User: The target is a putative bacterial pterin-4-alpha-carbinolamine dehydratase: MSDILDKNEIKENLDSLDGWIIKNNLLYKKFSFKTFMNAFSFMNIIADQSEKVDHHPKIINEYSTVEIELFTHSSSSITDKDFSLAKFIDNIYEEIFS

The starting binder is an antibody Fv: VH: QVQLKQSGPGLVAPSQSLSITCTVSGFSIDDYFFSWVRQPPGKGLEWLGVILADVFRDYNSALKSRLTISKDNSKSQVFLKMNSLQSEDTARYYCASRPLVSKYKFYWGQGTSVTVSA VL: DVLMTQSPLSLPVSLGDQASISCRSSQSLKDSQGRYRLEWYLQKPGQSPKLLIYKMSNRYSGVPNRFSGSGSGTDFTLKISRVEAEDLGVYYCFQIRDFSRTFGGGTKLEIK

A model of the two together, with the target as the first chain:
């Protein structure tokens, strides 16, 4: 309930991230990897975190690329849960795969 | 308040296995990468591997076949197991945490001195 | 694997001198976002290593501004503008580009 964000809050959170955009009302980023196995390791880490926080992105993989779409269906909006997971994903990519 | 306390054997016979435990207090182990690093006497640092969450592990390629890194969240512990030890595996072994979130800090264990001798 | 070569192996200095430590990698450490995946650590006698510099040039929290990191491609430098007694010890570069993580061989900073 209190995790719903207004337009200014979405902009501020988006500005604090690296390379995420609003695409079709979804928080979106595309990631590239050296190998297919790296892309799969990345997705496995995201899946593990998603289960722990009970918040699941749409994940689209094609070979060595992964697209992430974040949205909170129960609120029909982008929420702080989406931004928290985006930051986790960025940290993993930067630390391990970039 | 925040500690990585290491425990394990100081002396290991050749061809035996090493097990070192890193017990974490003062933070959740799910918020960190955990790495193992060793330092032979009078020599430099050698990275051994890393664990993140329950699902991601990576290892030093030269040692990969002999290494296992694991954790137990209920005990707040991270483990290093190394098989088939030889004299060149004599070293001080460190566990180290690397924060996932920028507001958290890096922490290192005190190190565990391991001697491999017949 | 990415090989890291440090020079010099030993660097004797007087307090107040500028010190410069070099690190060379066998492959570029530049990631897909244009950032260099190189760190510098200091290990004082009897202590665990401590992070000084991350992403080539960013000082870790609490690190004095007399420490600076620079470089490009495969060539990296740690500079200390005015060496103090607390700066003595062994300096390591460390690459975290991809899964192949390696330390340099170390440079001992000591009083001549």
């Amino acid at each position: 309930m209190s995790d719903i964000l207004d337009k200014n809050e979405i902009k501020e959170n988006l500005d604090s991230l690296d390379g995420w955009i609003i695409k079709n009302n979804l928080l979106y980023k595309k990631f590239s990897f050296k190998t297919f196995m790296n892309a799969f390791s990345f997705m496995n880490i995201i899946a593990d975190q998603s289960e722990k926080v009970d918040h699941h992105p749409k994940i689209i993989n094609e070979y060595s690329t992964v697209e992430i779409e974040l949205f909170t269906h129960s609120s029909s909006s982008i929420t702080d849960k989406d931004f928290s997971l985006a930051k986790f994903i960025d940290n993993i990519y930067e630390e391990i795969f970039s | 308040q925040v500690q990585l306390k290491q425990s394990g054997p100081g002396l290991v016979a050749p061809s035996q296995s090493l097990s070192i435990t890193c017990t974490v207090s003062g933070f959740s182990i799910d918020d960190y990468f955990f790495s193992w690093v060793r330092q032979p006497p009078g020599k430099g640092l050698e990275w051994l591997g890393v664990i993140l969450a329950d699902v991601f592990r990576d290892y030093n390629s030269a040692l990969k076949s002999r290494l296992t890194i694991s954790k137990d969240n209920s005990k707040s512990q991270v483990f290093l197991k190394m098989n088939s030890l030889q004299s060149e595996d004599t070293a001080r072994y460190y566990c180290a945490s690397r924060p996932l979130v920028s507001k958290y800090k890096f922490y290192w264990g005190q190190g565990t001195s391991v001697t491999v001798s017949a | 694997d990415v090989l890291m070569t440090q020079s010099p192996l030993s660097l004797p200095v007087s307090l107040g001198d500028q010190a410069s430590i070099s690190c060379r990698s066998s492959q570029s450490l530049k990631d897909s976002q244009g950032r260099y995946r190189l760190e510098w650590y200091l290990q004082k006698p009897g202590q665990s290593p401590k992070l000084l510099i991350y992403k080539m040039s960013n000082r870790y929290s609490g690190v004095p501004n007399r420490f600076s990191g620079s470089g490009s491609g495969t060539d990296f430098t740690l500079k200390i503008s005015r060496v103090e007694a607390e700066d003595l010890g062994v300096y390591y570069c460390f690459q975290i580009r991809d899964f192949s993580r390696t330390f340099g061989g170390g440079t001992k900073l000591e009083i001549k």

What is the site like?

Expert: It is mostly helical, with hydrophobic I45, F88, I92 and I96 alongside acidic D48, E94 and E95. Numbering is sequential along each chain, and residues without a heavy-chain or light-chain label are the target's. All structures and outcomes here are computed predictions, not measurements.

User: Heavy-chain L100 rests against F88 and makes a backbone hydrogen bond to N91. Does heavy-chain L100I lose affinity?

Expert: No, predicted affinity is preserved. Isoleucine keeps both contacts and adds I92, so either aliphatic shape seems to fit. Only improvements enter the working design, which each round builds on, so leucine stays.

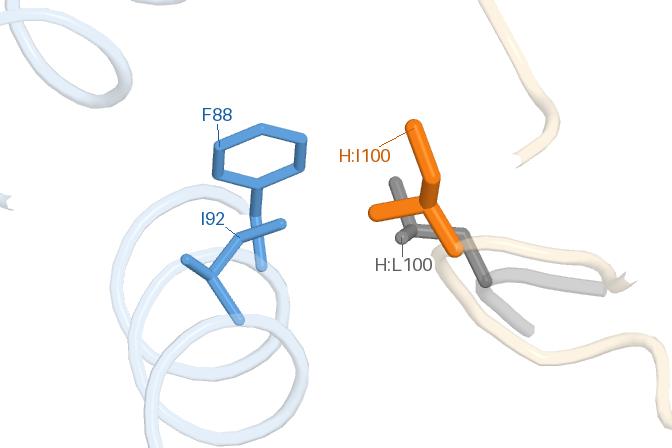
Heavy-chain L100I beside F88 and I92, with the old side chain gray, the new one orange and target residues blue. Throughout, dashed lines are the polar contacts of just the one model drawn; the discussion ignores those that don't recur across predictions.

User: Light-chain S32 grazes Y93 and S98, and light-chain D98 grazes K34. Would light-chain S32E+D98T outcompete the working design?

Expert: No, it is predicted to lose. The glutamate only brushes target S32, and the threonine finds no stable partner. Light-chain D31 loses its hydrogen bond to S98 and heavy-chain V55 leaves D48, which may explain the decline.

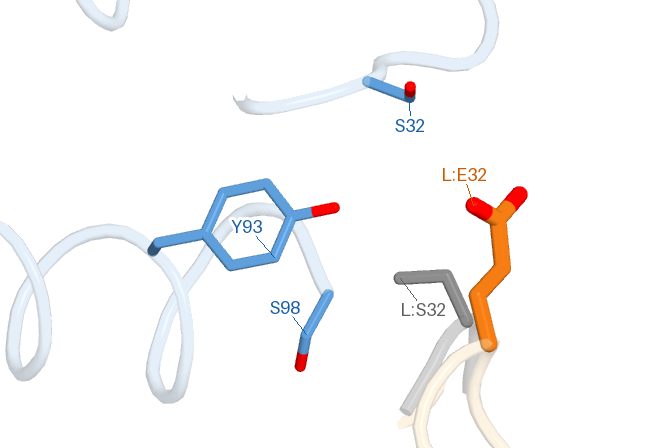
Light-chain S32E with target S32, Y93 and S98.

User: Light-chain D31 hydrogen-bonds to S98, while light-chain R37 and R101 bond to the backbones of E94 and E95, respectively. Is binding worse or better with light-chain D31T+R37H+R101V?

Expert: Far worse, in the prediction, with no reliable bound arrangement. Disrupting those hydrogen bonds is a plausible cause, but this round cannot separate the mutations.

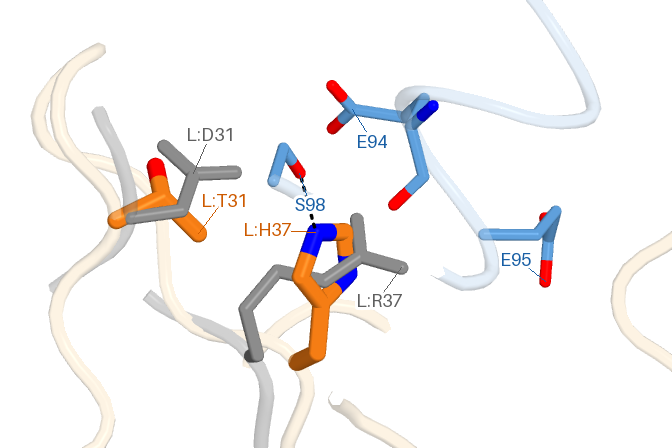
Light-chain R37H+D31T with E94, E95 and S98.

User: Heavy-chain D30 forms a salt bridge with K52, and light-chain F99 lies against N38, I96 and F97. What happens with heavy-chain D30E + light-chain F99L?

Expert: Predicted binding stays put, so neither is kept. The glutamate just reaches K52, and the leucine skims N38 and I96, suggesting these contacts can loosen at little cost.

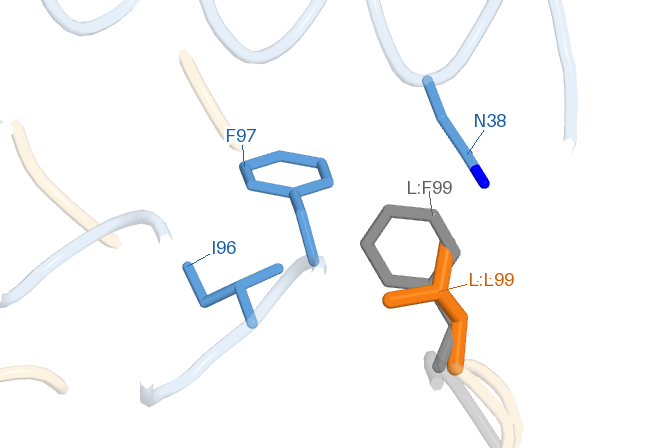
Light-chain F99L with N38, I96 and F97.

User: Heavy-chain R98 forms a salt bridge with E95, and heavy-chain V101 brushes N91. After heavy-chain R98K+V101G, does the antibody bind more or less avidly?

Expert: Apparently neither; modelled binding is unchanged, as is the working design. Lysine keeps the bridge, probably because charge is what counts there, and glycine grazes N91 and E95. Heavy-chain L100 loses its bond to N91, and light-chain R35 its bridge to D18, without evident penalty.

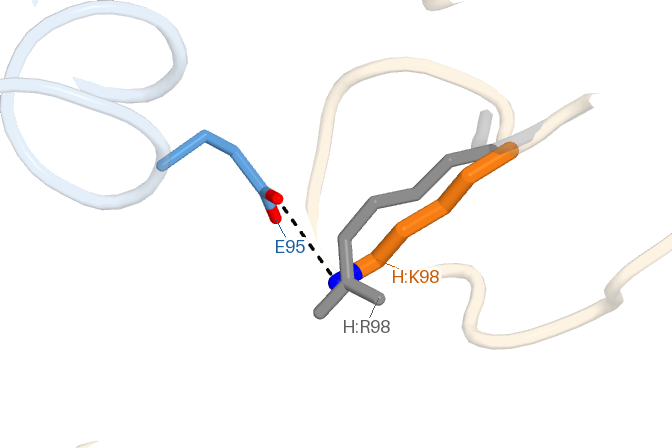
Heavy-chain R98K with E95.

User: Heavy-chain F33 touches I92, E95 and I96; heavy-chain V55 touches N44, I45 and D48; light-chain F99 still meets N38, I96 and F97. Does heavy-chain F33R+V55L + light-chain F99K lose affinity?

Expert: Yes, a large loss is predicted, and no dependable complex emerges. Putting arginine's charge against hydrophobic I92 and I96 could be costly, though the other mutations may contribute.

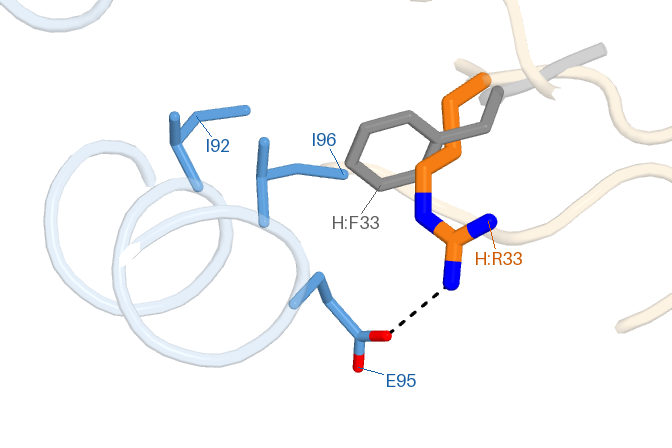
Heavy-chain F33R with I92, E95 and I96.

User: Light-chain D31 sits against S98 and hydrogen-bonds to it. Would light-chain D31N outcompete the working design?

Expert: Yes, it is expected to, and it is carried forward. Asparagine keeps both contacts, and light-chain Q33 now meets Y93, although light-chain R97 loses its bond to the S98 backbone. A neutral amide may suit the target's acidic end better than another negative charge.

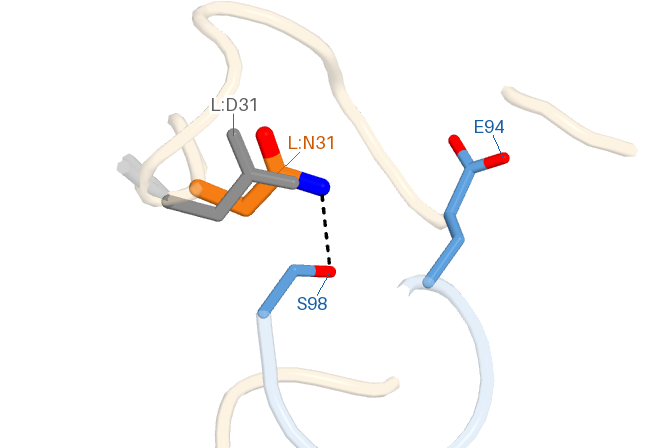
Light-chain D31N with E94 and S98.

User: Heavy-chain V55 nestles against N44, I45 and D48. Is binding worse or better with heavy-chain V55D?

Expert: Much worse, as modelled. Aspartate holds no lasting contact, and the antibody shifts, taking heavy-chain F56 off I45 and I96. Repulsion from D48 and the cost of burying charge against I45 are likely reasons.

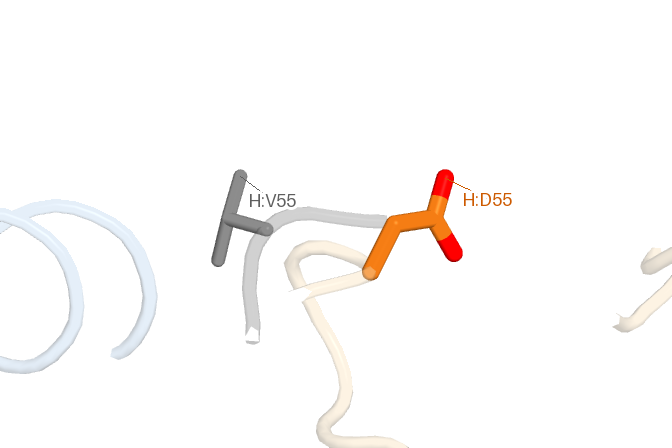
Heavy-chain V55D, with the old binder overlaid on the new pose and no target residue near enough to draw.

User: Light-chain D98 now forms a salt bridge with K34, while light-chain F99 covers N38, I96 and F97. What happens with light-chain D98S+F99D?

Expert: Computed binding holds level, so the pair is left out. Serine hydrogen-bonds to K34 and contacts F97, while the new aspartate only grazes K34. The ring again looks dispensable, though serine may compensate.

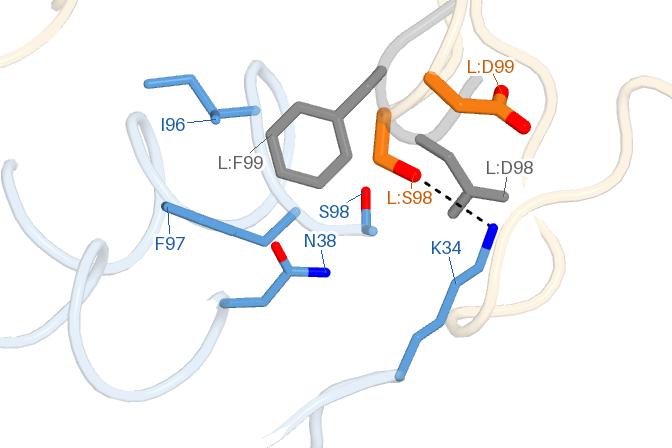
Light-chain D98S+F99D with K34, N38, I96, F97 and S98.

User: Light-chain R101 hydrogen-bonds to the E95 backbone. After light-chain R101F, is binding more or less avid?

Expert: Less avid, the prediction suggests. Phenylalanine makes no persistent contact, and heavy-chain V55 slips off D48. The ring cannot donate arginine's hydrogen bond, which probably matters.

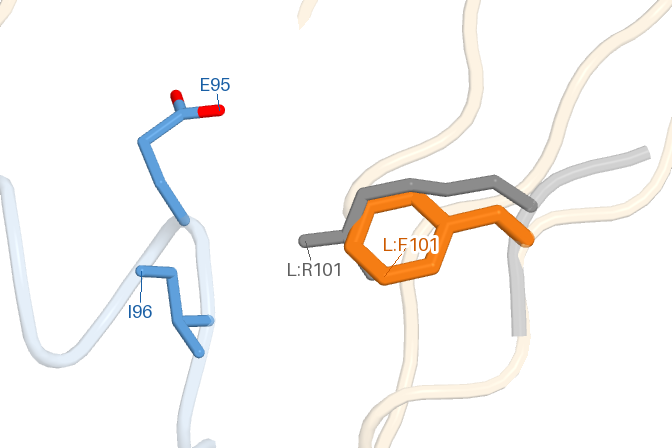
Light-chain R101F with E95 and I96.

User: Light-chain R37 leans on E94, bonds to its backbone and now forms a salt bridge with E95. Does light-chain R37Y lose affinity?

Expert: Yes, predicted affinity falls steeply, and the antibody cannot be placed with confidence. Tyrosine presumably lacks the charge and flexible reach needed to engage both glutamates.

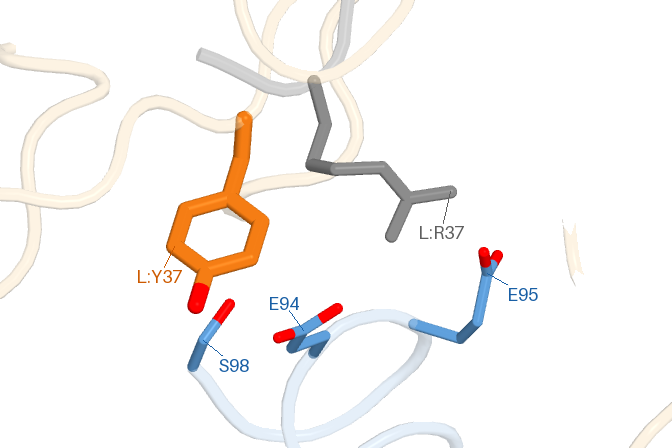
Light-chain R37Y with E94, E95 and S98.

User: Heavy-chain R98 lies against E95 and pairs with its charge. Would heavy-chain R98D outcompete the working design?

Expert: No, it is predicted to lose by a wide margin. Aspartate puts a negative charge beside E95, and the hydrogen bonds from heavy-chain L100 and light-chain R101 disappear. Since lysine is tolerated, charge reversal is the likely cause.

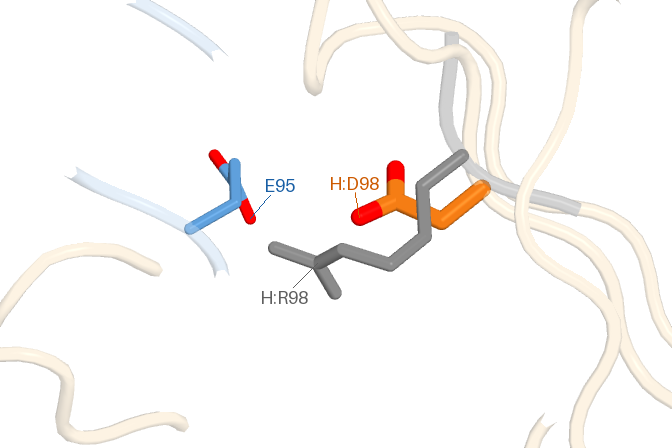
Heavy-chain R98D with E95.

User: Heavy-chain L52 touches I45. Is binding worse or better with heavy-chain L52F?

Expert: Better, by prediction, and it joins the working design. Phenylalanine rests on F88 and I92 instead, while heavy-chain L100 gains packing against N91 and I92. The larger ring seems to fill this hydrophobic patch more fully.

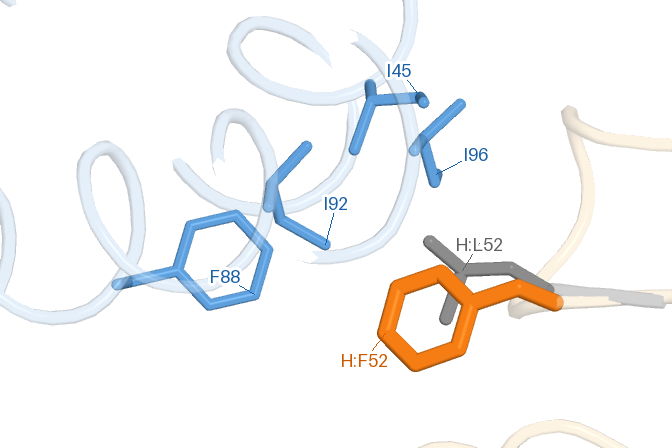
Heavy-chain L52F with I45, F88, I92 and I96.

User: Heavy-chain L100 now contacts F88, N91 and I92, and light-chain K55 brushes E94. What happens with heavy-chain L100Q + light-chain K55Y?

Expert: Predicted binding decreases. Glutamine keeps F88 and makes a backbone bond to N91 but loses I92, while tyrosine touches and hydrogen-bonds to E94. A polar group on the hydrophobic patch, or the lost positive charge near E94, could be responsible.

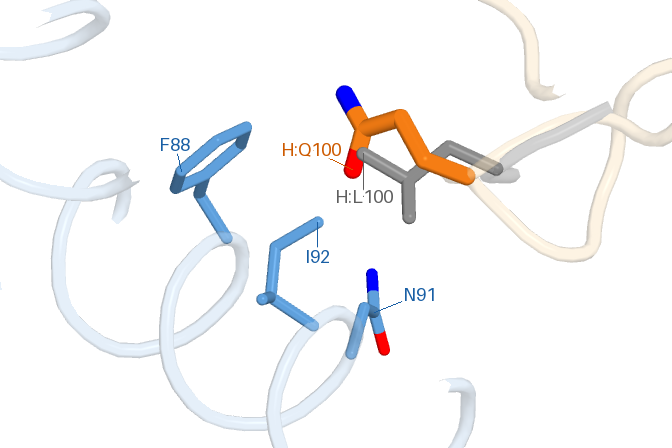
Heavy-chain L100Q with F88, N91 and I92.

User: Heavy-chain V101 grazes N91, and light-chain R97 sits near the similarly charged K34. After heavy-chain V101G + light-chain R97H, is binding more or less avid?

Expert: More avid, as computed, and both are kept. Glycine still grazes N91, histidine has no regular partner, and light-chain R37 settles against E95. Relief of repulsion from K34 is plausible, but neither mutation is tested alone.

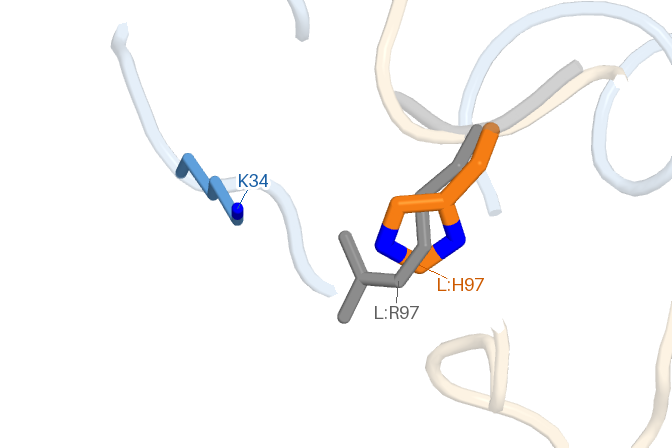
Light-chain R97H with K34.

User: Heavy-chain K103 has no stable contact. Light-chain S32 hydrogen-bonds to Y93, while light-chain Q33 bonds to D18 and touches Y93 and S98. Does heavy-chain K103Y + light-chain S32N+Q33L lose affinity?

Expert: No, it gains predicted affinity, and all three are adopted. Tyrosine brushes E95, asparagine meets S98, and leucine spans Y93, E94 and S98. Light-chain R37 moves its hydrogen bond from the E94 backbone to that of E95. Broader packing may outweigh the lost hydrogen bonds, though no single mutation can be credited.

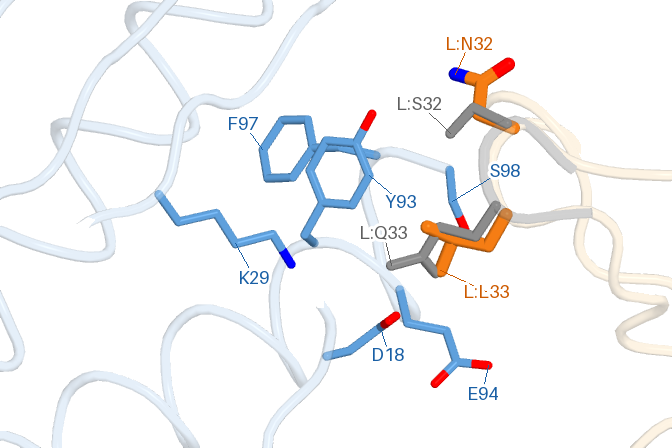
Light-chain Q33L+S32N with D18, K29, Y93, E94, F97 and S98.

User: Heavy-chain D31 has no consistent target contact. Would heavy-chain D31N outcompete the working design?

Expert: Plausibly not; they look evenly matched in the prediction, so aspartate stays. Asparagine only skims Q49 and F88, probably too lightly to matter.

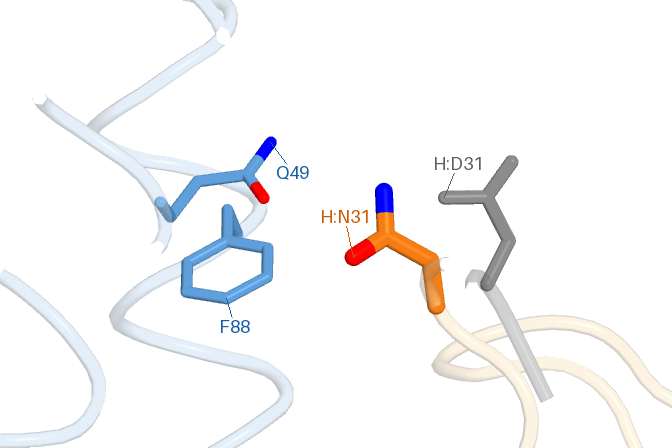
Heavy-chain D31N with Q49 and F88.

User: Which design comes out best overall?

Expert: The one with heavy-chain L52F+V101G+K103Y and light-chain D31N+S32N+Q33L+R97H, predicted to bind far better than the start: VH: QVQLKQSGPGLVAPSQSLSITCTVSGFSIDDYFFSWVRQPPGKGLEWLGVIFADVFRDYNSALKSRLTISKDNSKSQVFLKMNSLQSEDTARYYCASRPLGSYYKFYWGQGTSVTVSA VL: DVLMTQSPLSLPVSLGDQASISCRSSQSLKNNLGRYRLEWYLQKPGQSPKLLIYKMSNRYSGVPNRFSGSGSGTDFTLKISRVEAEDLGVYYCFQIHDFSRTFGGGTKLEIK

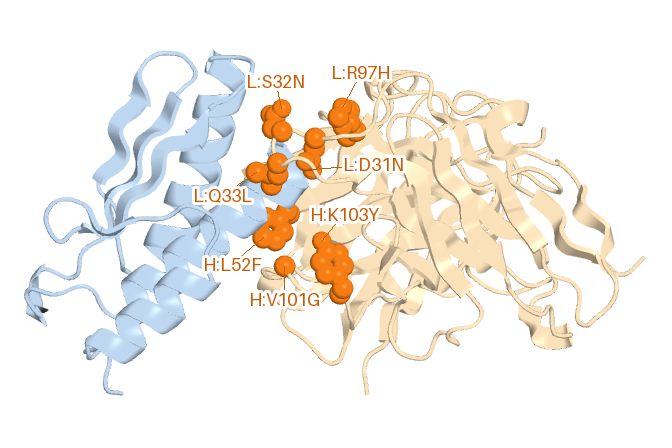
The whole final complex, target pale blue and binder pale orange, with side chains that differ from the start as orange spheres.

User: What does this target want from a binder?

Expert: The predictions favor hydrophobic cover over I45, F88, I92 and I96, supplied by aromatic heavy-chain F33, F52 and F56 and aliphatic heavy-chain V55 and L100. Around E94 and E95, they favor positive side chains, especially light-chain R37, with light-chain R35 and K55 nearby. They also support keeping a basic residue at heavy-chain 98 and arginine at light-chain 101, although neither shows a firm contact in the final complex.

Near Y93 and S98, they favor a neutral amide at light-chain 31 and, as part of a group, light-chain N32 and L33. Light-chain 99 appears more tolerant. They disfavor acids at heavy-chain 55 and 98 and aromatic replacements for light-chain R37 and R101. More tentatively, they argue against polar groups on the hydrophobic patch and positive charge beside K34.